Designing a minibinder against the potassium binding protein Kbp

A tyrosine set in a loop, between an isoleucine and a proline, was the landmark of our site on Kbp, a bacterial potassium binding protein. None of the binders you will meet was made or assayed; their structures and binding effects were all predicted.

Here was the target: MSIIDFVKGAGEKIFKPGEARRETAIEKHLARYGITGISVEVDGDKATLTGVAKDTATREKAVLIAGNIEGIGSVDDRLRVAPQAAKPAAATGTAAAAPTGQAPKPAAAAPAAPVAATSASADTGEQWSSRTYTVKSGDTLSKIAKEMYGEASKYPQIFEANKPMLEDPDKIYPGQVLRIPPEE

And here was the starting minibinder, 93 residues long: DYYFDFKSKRGIELFYDIDESMKKYPGEEDYVEKLKKEIYKKYSKKEIELAFERFKKILDFQSERLPNDEDVKENKKNFKKVKKEWKKFIKNQ

Backbone model:
Amino acid sequence: MSIIDFVKGAGEKIFKPGEARRETAIEKHLARYGITGISVEVDGDKATLTGVAKDTATREKAVLIAGNIEGIGSVDDRLRVAPQAAKPAAATGTAAAAPTGQAPKPAAAAPAAPVAATSASADTGEQWSSRTYTVKSGDTLSKIAKEMYGEASKYPQIFEANKPMLEDPDKIYPGQVLRIPPEE
Amino acid sequence: DYYFDFKSKRGIELFYDIDESMKKYPGEEDYVEKLKKEIYKKYSKKEIELAFERFKKILDFQSERLPNDEDVKENKKNFKKVKKEWKKFIKNQ
């Protein structure tokens, strides 16, 4: 769960004057980008997303699409990522459901103490893998790639990571928030 | 330029180098002049013109989305100035 900041005055204009239900407008907007099954609540300029995304990339893209709407200043990401069910872990009953990632604590199971939230080796599907970047005036994806990766030629990674919100690598605007995926 | 592809490594490098030539470097005007010479040596006049056309599209899009943003307005003014300076540079080569 995390709140991601966006620029309220920037973004796609999907709200009409007198819009009665911003939640429905945002859900339709997500559906136009092929993202469904996500519930939206709006309180002021904050959108809260709940539901299950099929993978981490879809979760991150959904948050960006919702947050890059004019009038939205933050997104509370409460999405979960669908689990990968192929492992024999399903055969170990509910115990497999509790421990995940690399930092399972066989420690004194006794404490309801702080869980392994500090487990640096745990890379679960519920954590963001990408950084975010707020576009500045005059930016291009190549300039951003040079800044974030050291190589302007890596801008296609940024473009692909922000599809389908980005239809054209040259059509980014100040205040737009992009995801910057880890380097390969 | 009949085959020039801004998605290619060559196109990406040109576009980045043109962008660098548009930055303001107080006290480092020799650097910008050297960069222009390197770009002109490596790329054709037509390729450079295409890069400026692409930048114009980018800046026009940003201005359409944020017409009242002062930084966006300033970037368009700077683009026009730099494009004019580049035309002079190319003519003097």

That tyrosine was the target's Y173, in a loop stretch running from P169 to P174. The site also took in the loop from S137 to T140 and a patch extending from S142 to Y155.

The binder's helix 3 met the two loops with R54, F55, I58, F61, Q62 and R65. Its helix 1 contributed I12, F15 and Y16, while helix 4 hydrogen-bonded to target S137. Each mutant was built on the best design so far, which I will call the baseline, and compared with it.

Mutant 1. Upon Q62W and D71E, the complex was predicted to form far less readily. Binder Q62, in helix 3, had hydrogen-bonded to the backbone of target G138, D139 and I172 and rested against P174. Binder D71, in helix 4, had bonded through its own backbone to target S137. The mutant had no reliable placement. Tryptophan probably could not reproduce glutamine's bonds, but the two substitutions were not separated.

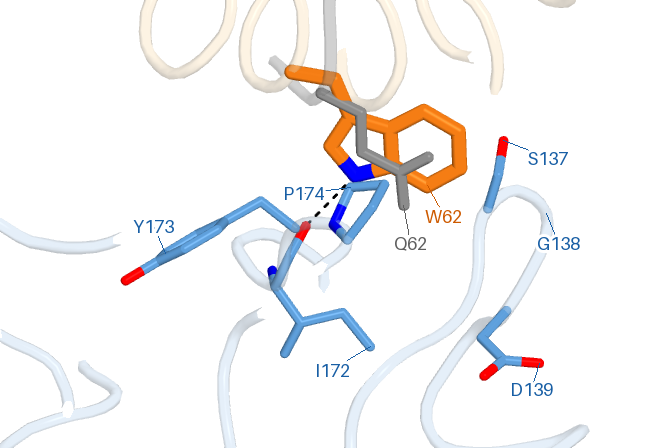
Q62W near target S137 to D139 and I172 to P174, with the old side chain gray, the new one orange and target residues blue. Dashes in these pictures mark polar contacts in a single prediction; a bond that most other predictions lack is treated as absent in the text.

Mutant 2. The binder with Q62W and R65N was expected to bind far less avidly than the baseline. Binder R65, a turn along helix 3, had lain against target Y173. No dependable complex emerged. Shortening the arginine may have hurt, though the tryptophan shared with the previous mutant was the natural suspect.

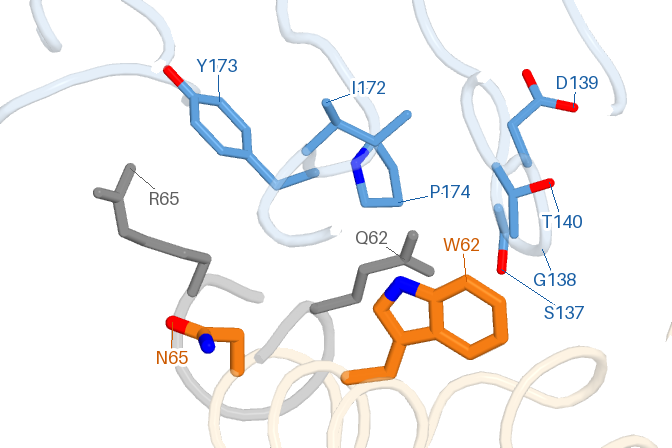
Q62W and R65N, with target S137 to T140 and I172 to P174.

Mutant 3. The binder with K9N was a weaker predicted hit than the baseline. This helix 1 lysine had held no steady contact with the target, and the mutant could not be placed with confidence. The contacts did not explain the loss.

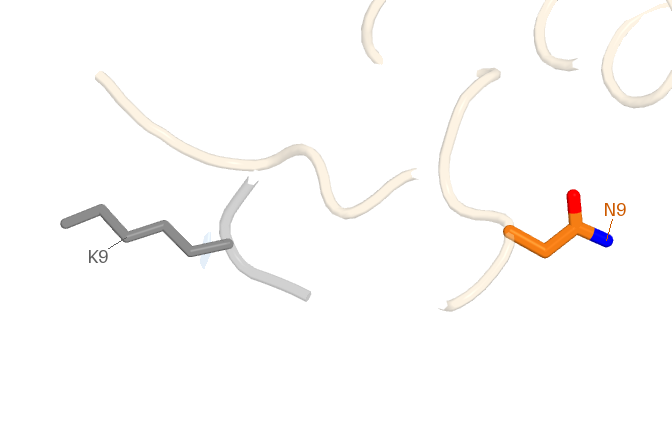
K9N laid onto the earlier design's pose, with no target residue near enough to draw.

Mutant 4. Put simply, F61Y made the modelled binder stick more tightly. In helix 3, the new tyrosine lay against target K171, I172 and Y173, just as phenylalanine had. The hydroxyl may have suited a partly exposed position, but no new contact accounted for the gain. F61Y was carried forward into the baseline.

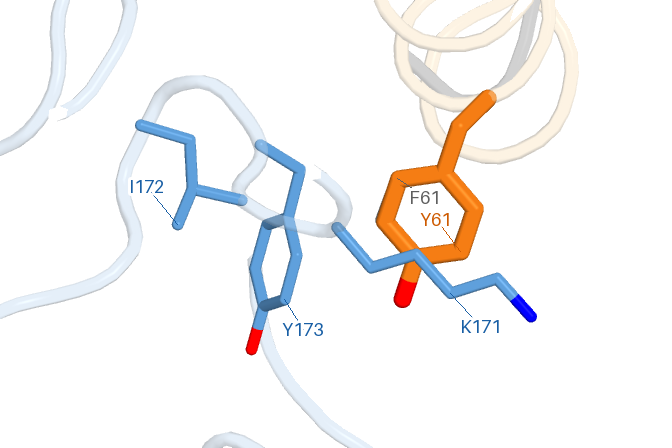
F61Y beside target K171, I172 and Y173.

Mutant 5. Upon Q62Y, the computed complex formed far less readily. Here binder position 62 changed alone, and no trustworthy arrangement remained. Glutamine's slim amide both donates and accepts hydrogen bonds, which plausibly let it bridge the backbones of two target loops where a bulky ring could not.

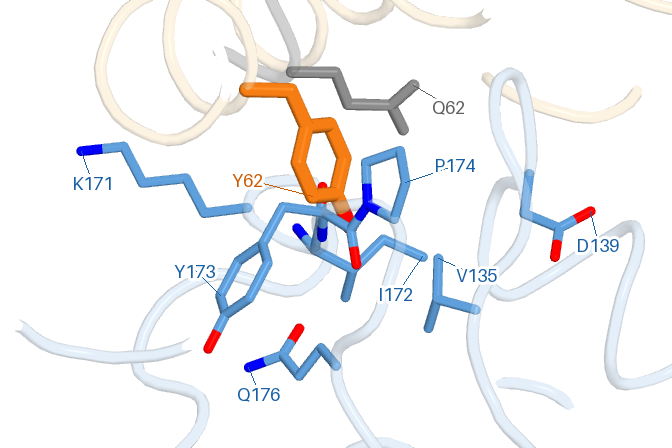
Q62Y overlaid on the earlier pose, among target residues including D139, I172, Y173 and P174.

Mutant 6. With I12A and D19Q, the binder was predicted to bind far more avidly than the baseline. Both sat in helix 1. Alanine kept isoleucine's contacts with target S153 and Y155 but gave up A152. Binder D19 had only grazed target T140 and K143, whereas glutamine nestled against T140 and hydrogen-bonded to it and to the G138 backbone. Binder Y16 also gained contact with target K143. This comparison could not divide the credit, and both substitutions entered the baseline.

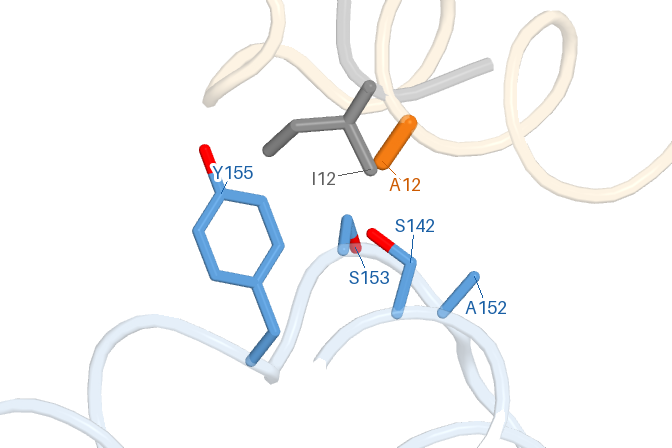
I12A, with target S142, A152, S153 and Y155.

Mutant 7. The binder with Q19D came out as a weaker hit than the baseline in the prediction. The restored aspartate merely brushed target K143, and the bonds to G138 and T140 disappeared, although the backbone of binder K7 gained one to target Y155. Because binder A12 stayed, this reversal isolated a contribution from Q19, probably owed to its longer reach and ability to donate hydrogen bonds.

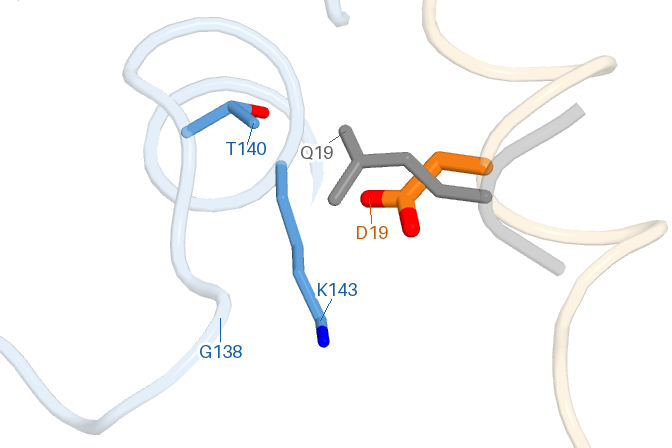
Q19D, with target G138, T140 and K143.

Mutant 8. In short, F6V left the modelled binder sticking about as before. This loop phenylalanine had scarcely reached target Y155, and valine made no lasting contact, while binder K7 again gained a backbone bond to Y155. The ring seemed dispensable, but with no clear gain the baseline kept F6.

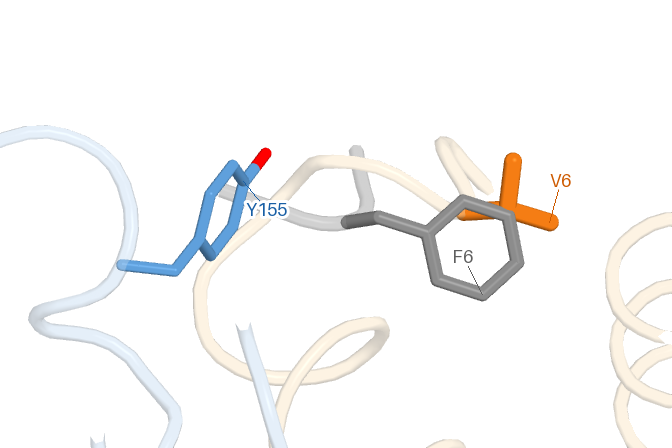
F6V near target Y155.

Mutant 9. Upon K7F and Q62H, the complex was expected to form far less readily. Binder K7, in a loop, had only skimmed target Y155; phenylalanine made a backbone bond to it and lay against Y155, P156, F159 and P169. Meanwhile, binder H62 kept the bond to target I172 and the contact with P174, but lost G138 and D139. I would infer that breaking that bridge outweighed the new packing, though neither substitution was tried alone.

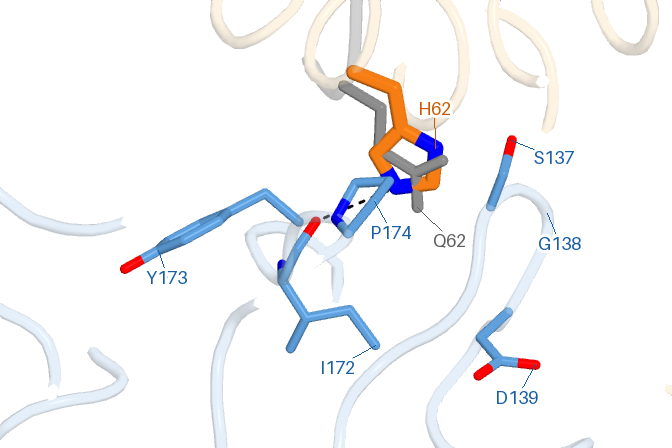
Q62H, with target S137 to D139 and I172 to P174.

Mutant 10. The binder with R54Y and L66Y was predicted to bind far less avidly than the baseline. Binder R54, in helix 3, had leaned on target D170 and formed a salt bridge with it. Binder L66, in the following loop, had touched target P174. With no credible complex to inspect, either tyrosine could have been responsible.

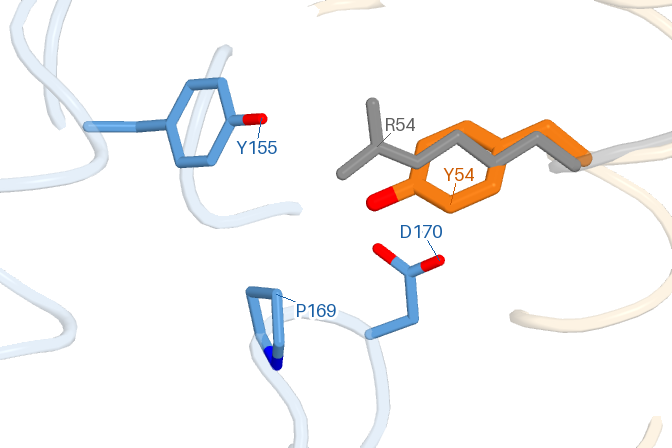
R54Y superimposed on the earlier pose, with target Y155, P169 and D170.

Mutant 11. The binder with R54Y alone was a far weaker computed hit than the baseline. Again it found no reliable position, so this substitution sufficed for a large loss without L66Y. The likely reason was that neutral tyrosine could not replace arginine's charge pairing with target D170.

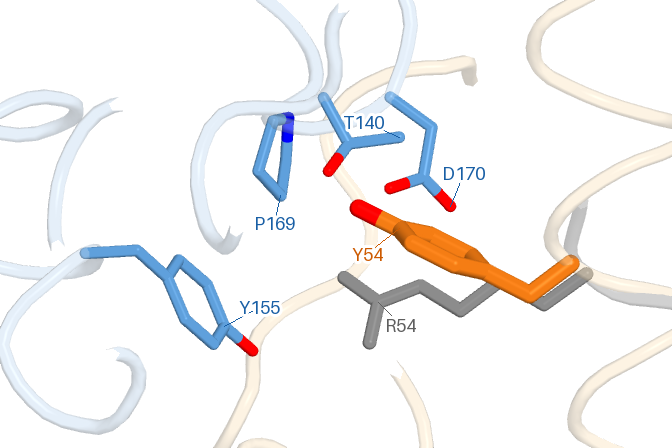
R54Y laid onto the earlier pose, with target T140, Y155, P169 and D170.

Mutant 12. Put simply, R54T and R65L made the modelled binder stick far less tightly. In this baseline, binder R65 both lay against target Y173 and hydrogen-bonded to the backbone of target G11. Leucine's side chain could offer no such bond, and threonine no charge for target D170. The mutant's placement was uncertain, as was each substitution's share of the loss.

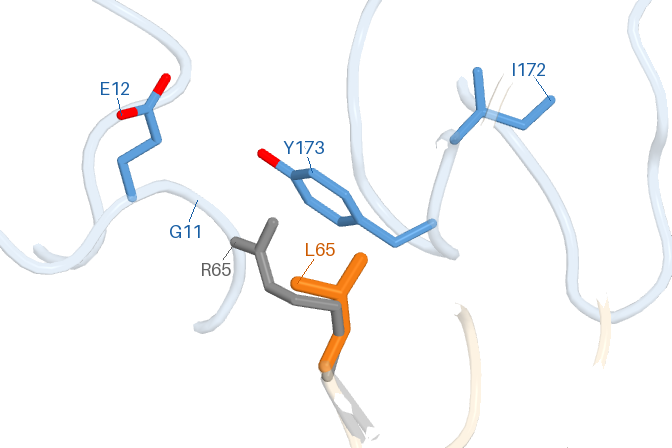
R65L overlaid on the earlier pose, with target G11, E12, I172 and Y173.

Mutant 13. Upon I58R, the predicted complex formed far less readily. This helix 3 isoleucine had touched target T140 and D170; arginine kept only T140. Binder Y61 lost target I172 and Y173, and binder Q62 lost its bond to target G138. New contacts, from binder Q62 to target Y173 and binder D71 to target S137, did not compensate. Even with an acidic residue nearby, the long charged side chain apparently unsettled a close fit.

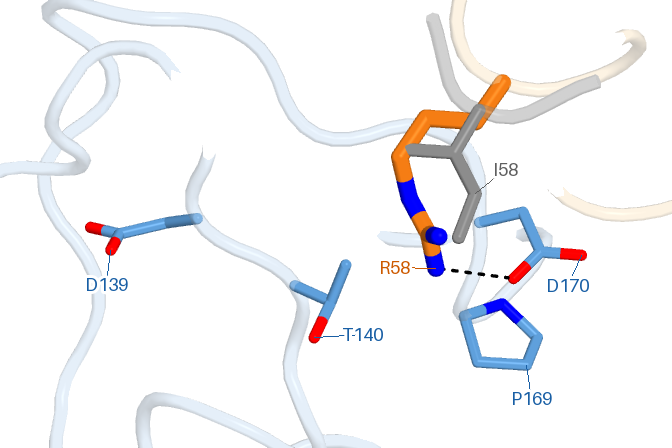
I58R, with target D139, T140, P169 and D170.

Mutant 14. The binder with Y61L was expected to bind less avidly than the baseline. Leucine retained target K171 but lost I172 and Y173, and neighbouring binder Q62 lost its bond to the I172 backbone. Hydrophobicity alone seemed insufficient: a broad ring probably covered this loop better and helped keep the glutamine aligned.

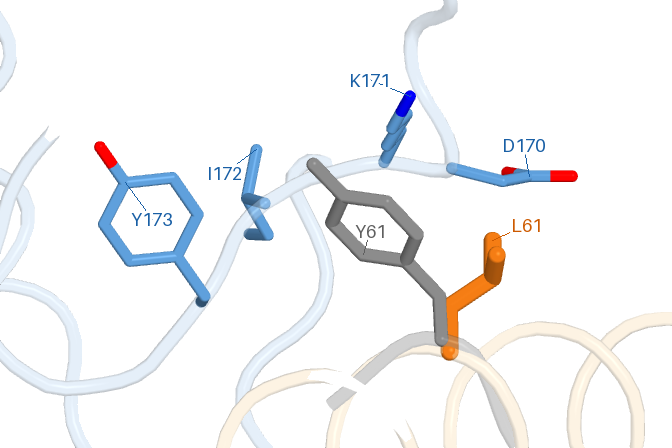
Y61L, with target D170, K171, I172 and Y173.

Mutant 15. The binder with F55K was a weaker predicted hit than the baseline. In helix 3, phenylalanine had rested on target T140. Lysine instead bonded to the target's G138 backbone, and binder Q19 gained a bond to target S142, but the new positive charge sat close to target K143. Repulsion and lost packing plausibly cost more than those bonds returned.

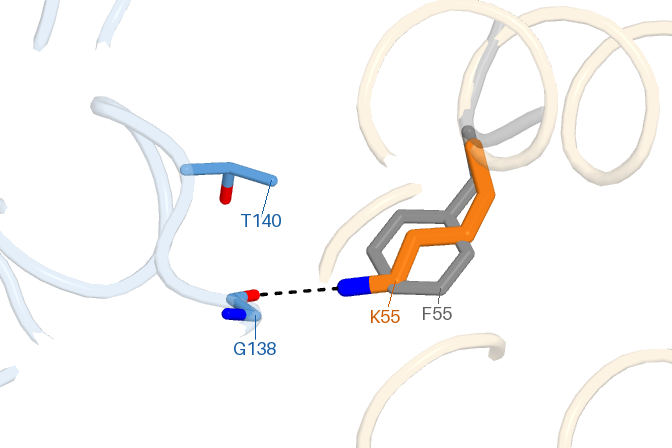
F55K, with target G138 and T140.

Mutant 16. Quite simply, Y61G made the binder stick far less tightly in the prediction. Glycine left no side chain to cover target K171, I172 and Y173, and no convincing complex appeared. This fitted the trend from aromatic ring to leucine to nothing, though glycine may also have loosened helix 3.

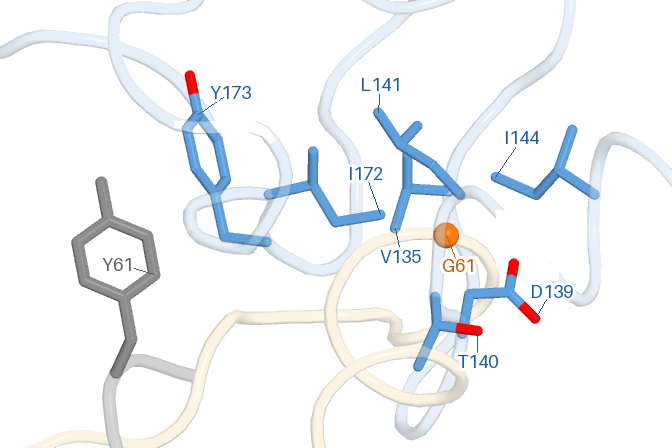
Y61G superimposed on the earlier pose, with target residues including D139, T140, I172 and Y173.

Mutant 17. Upon R54V, the computed complex formed far less readily. Valine hardly reached target D170, so the salt bridge and nearly all the packing there were gone. Like tyrosine and threonine, it lacked the long, positively charged arm that this position appeared to need.

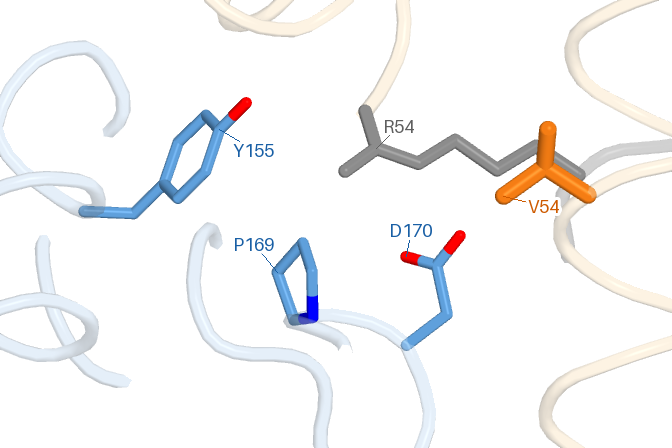
R54V, with target Y155, P169 and D170.

Mutant 18. With Q62Y and R65M, the binder was predicted to bind far less avidly than the baseline. The substitutions removed the amide bridging the target's loops and the arginine that met target G11 and Y173, and the binding geometry could not be established. Q62Y had caused a large loss by itself; methionine did not rescue it, and its own effect remained unknown.

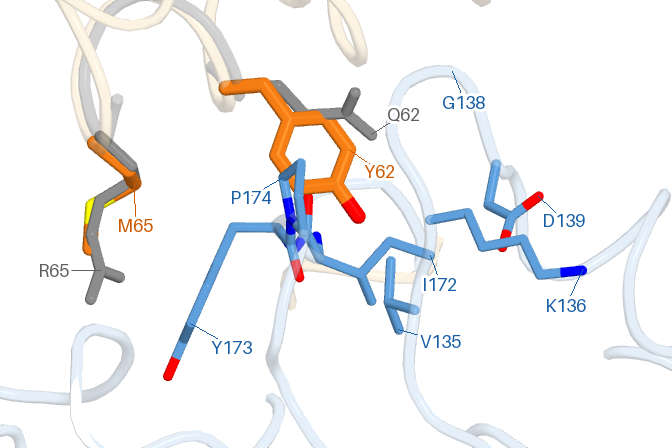
Q62Y and R65M laid onto the earlier pose, with target residues including G138, D139, I172, Y173 and P174.

The best design overall was therefore mutant 6, carrying I12A, D19Q and F61Y, and it was predicted to bind far better than the start.

Here was its sequence: DYYFDFKSKRGAELFYDIQESMKKYPGEEDYVEKLKKEIYKKYSKKEIELAFERFKKILDYQSERLPNDEDVKENKKNFKKVKKEWKKFIKNQ

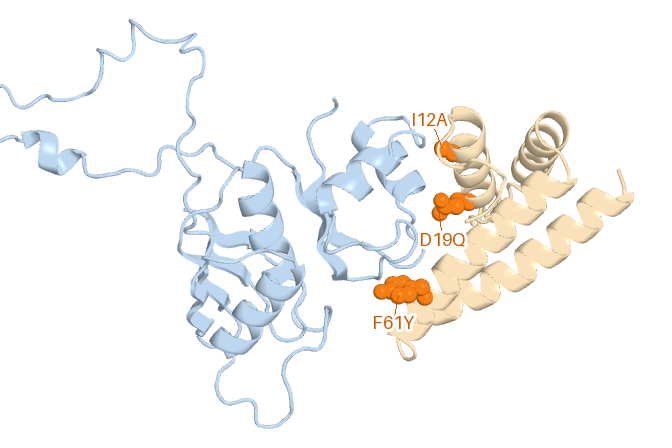
The whole final complex, with the target pale blue, the binder pale orange and the side chains changed by I12A, D19Q and F61Y as orange spheres.

So what did this target want? Above all, the predictions favored a set of side chains on binder helix 3: glutamine at 62 to join the backbones of two target loops, arginine at 54 to pair with target D170, and an aromatic ring at 61, preferably tyrosine, across target K171 to Y173. Nonpolar F55 and I58 suited the surface around target T140. On binder helix 1, they favored glutamine at 19 for bonds to target G138 and T140, accompanied by alanine at 12. Binder R65, L66 and D71 also made contacts, but were never changed alone.

The predictions disfavored rings at binder position 62, neutral replacements at 54, smaller side chains at 61, positive charges at 55 or 58 and, for unclear reasons, asparagine at 9. They favored adding hydrogen bonds while leaving the helix 3 contacts intact, since no new contact made up for disturbing those.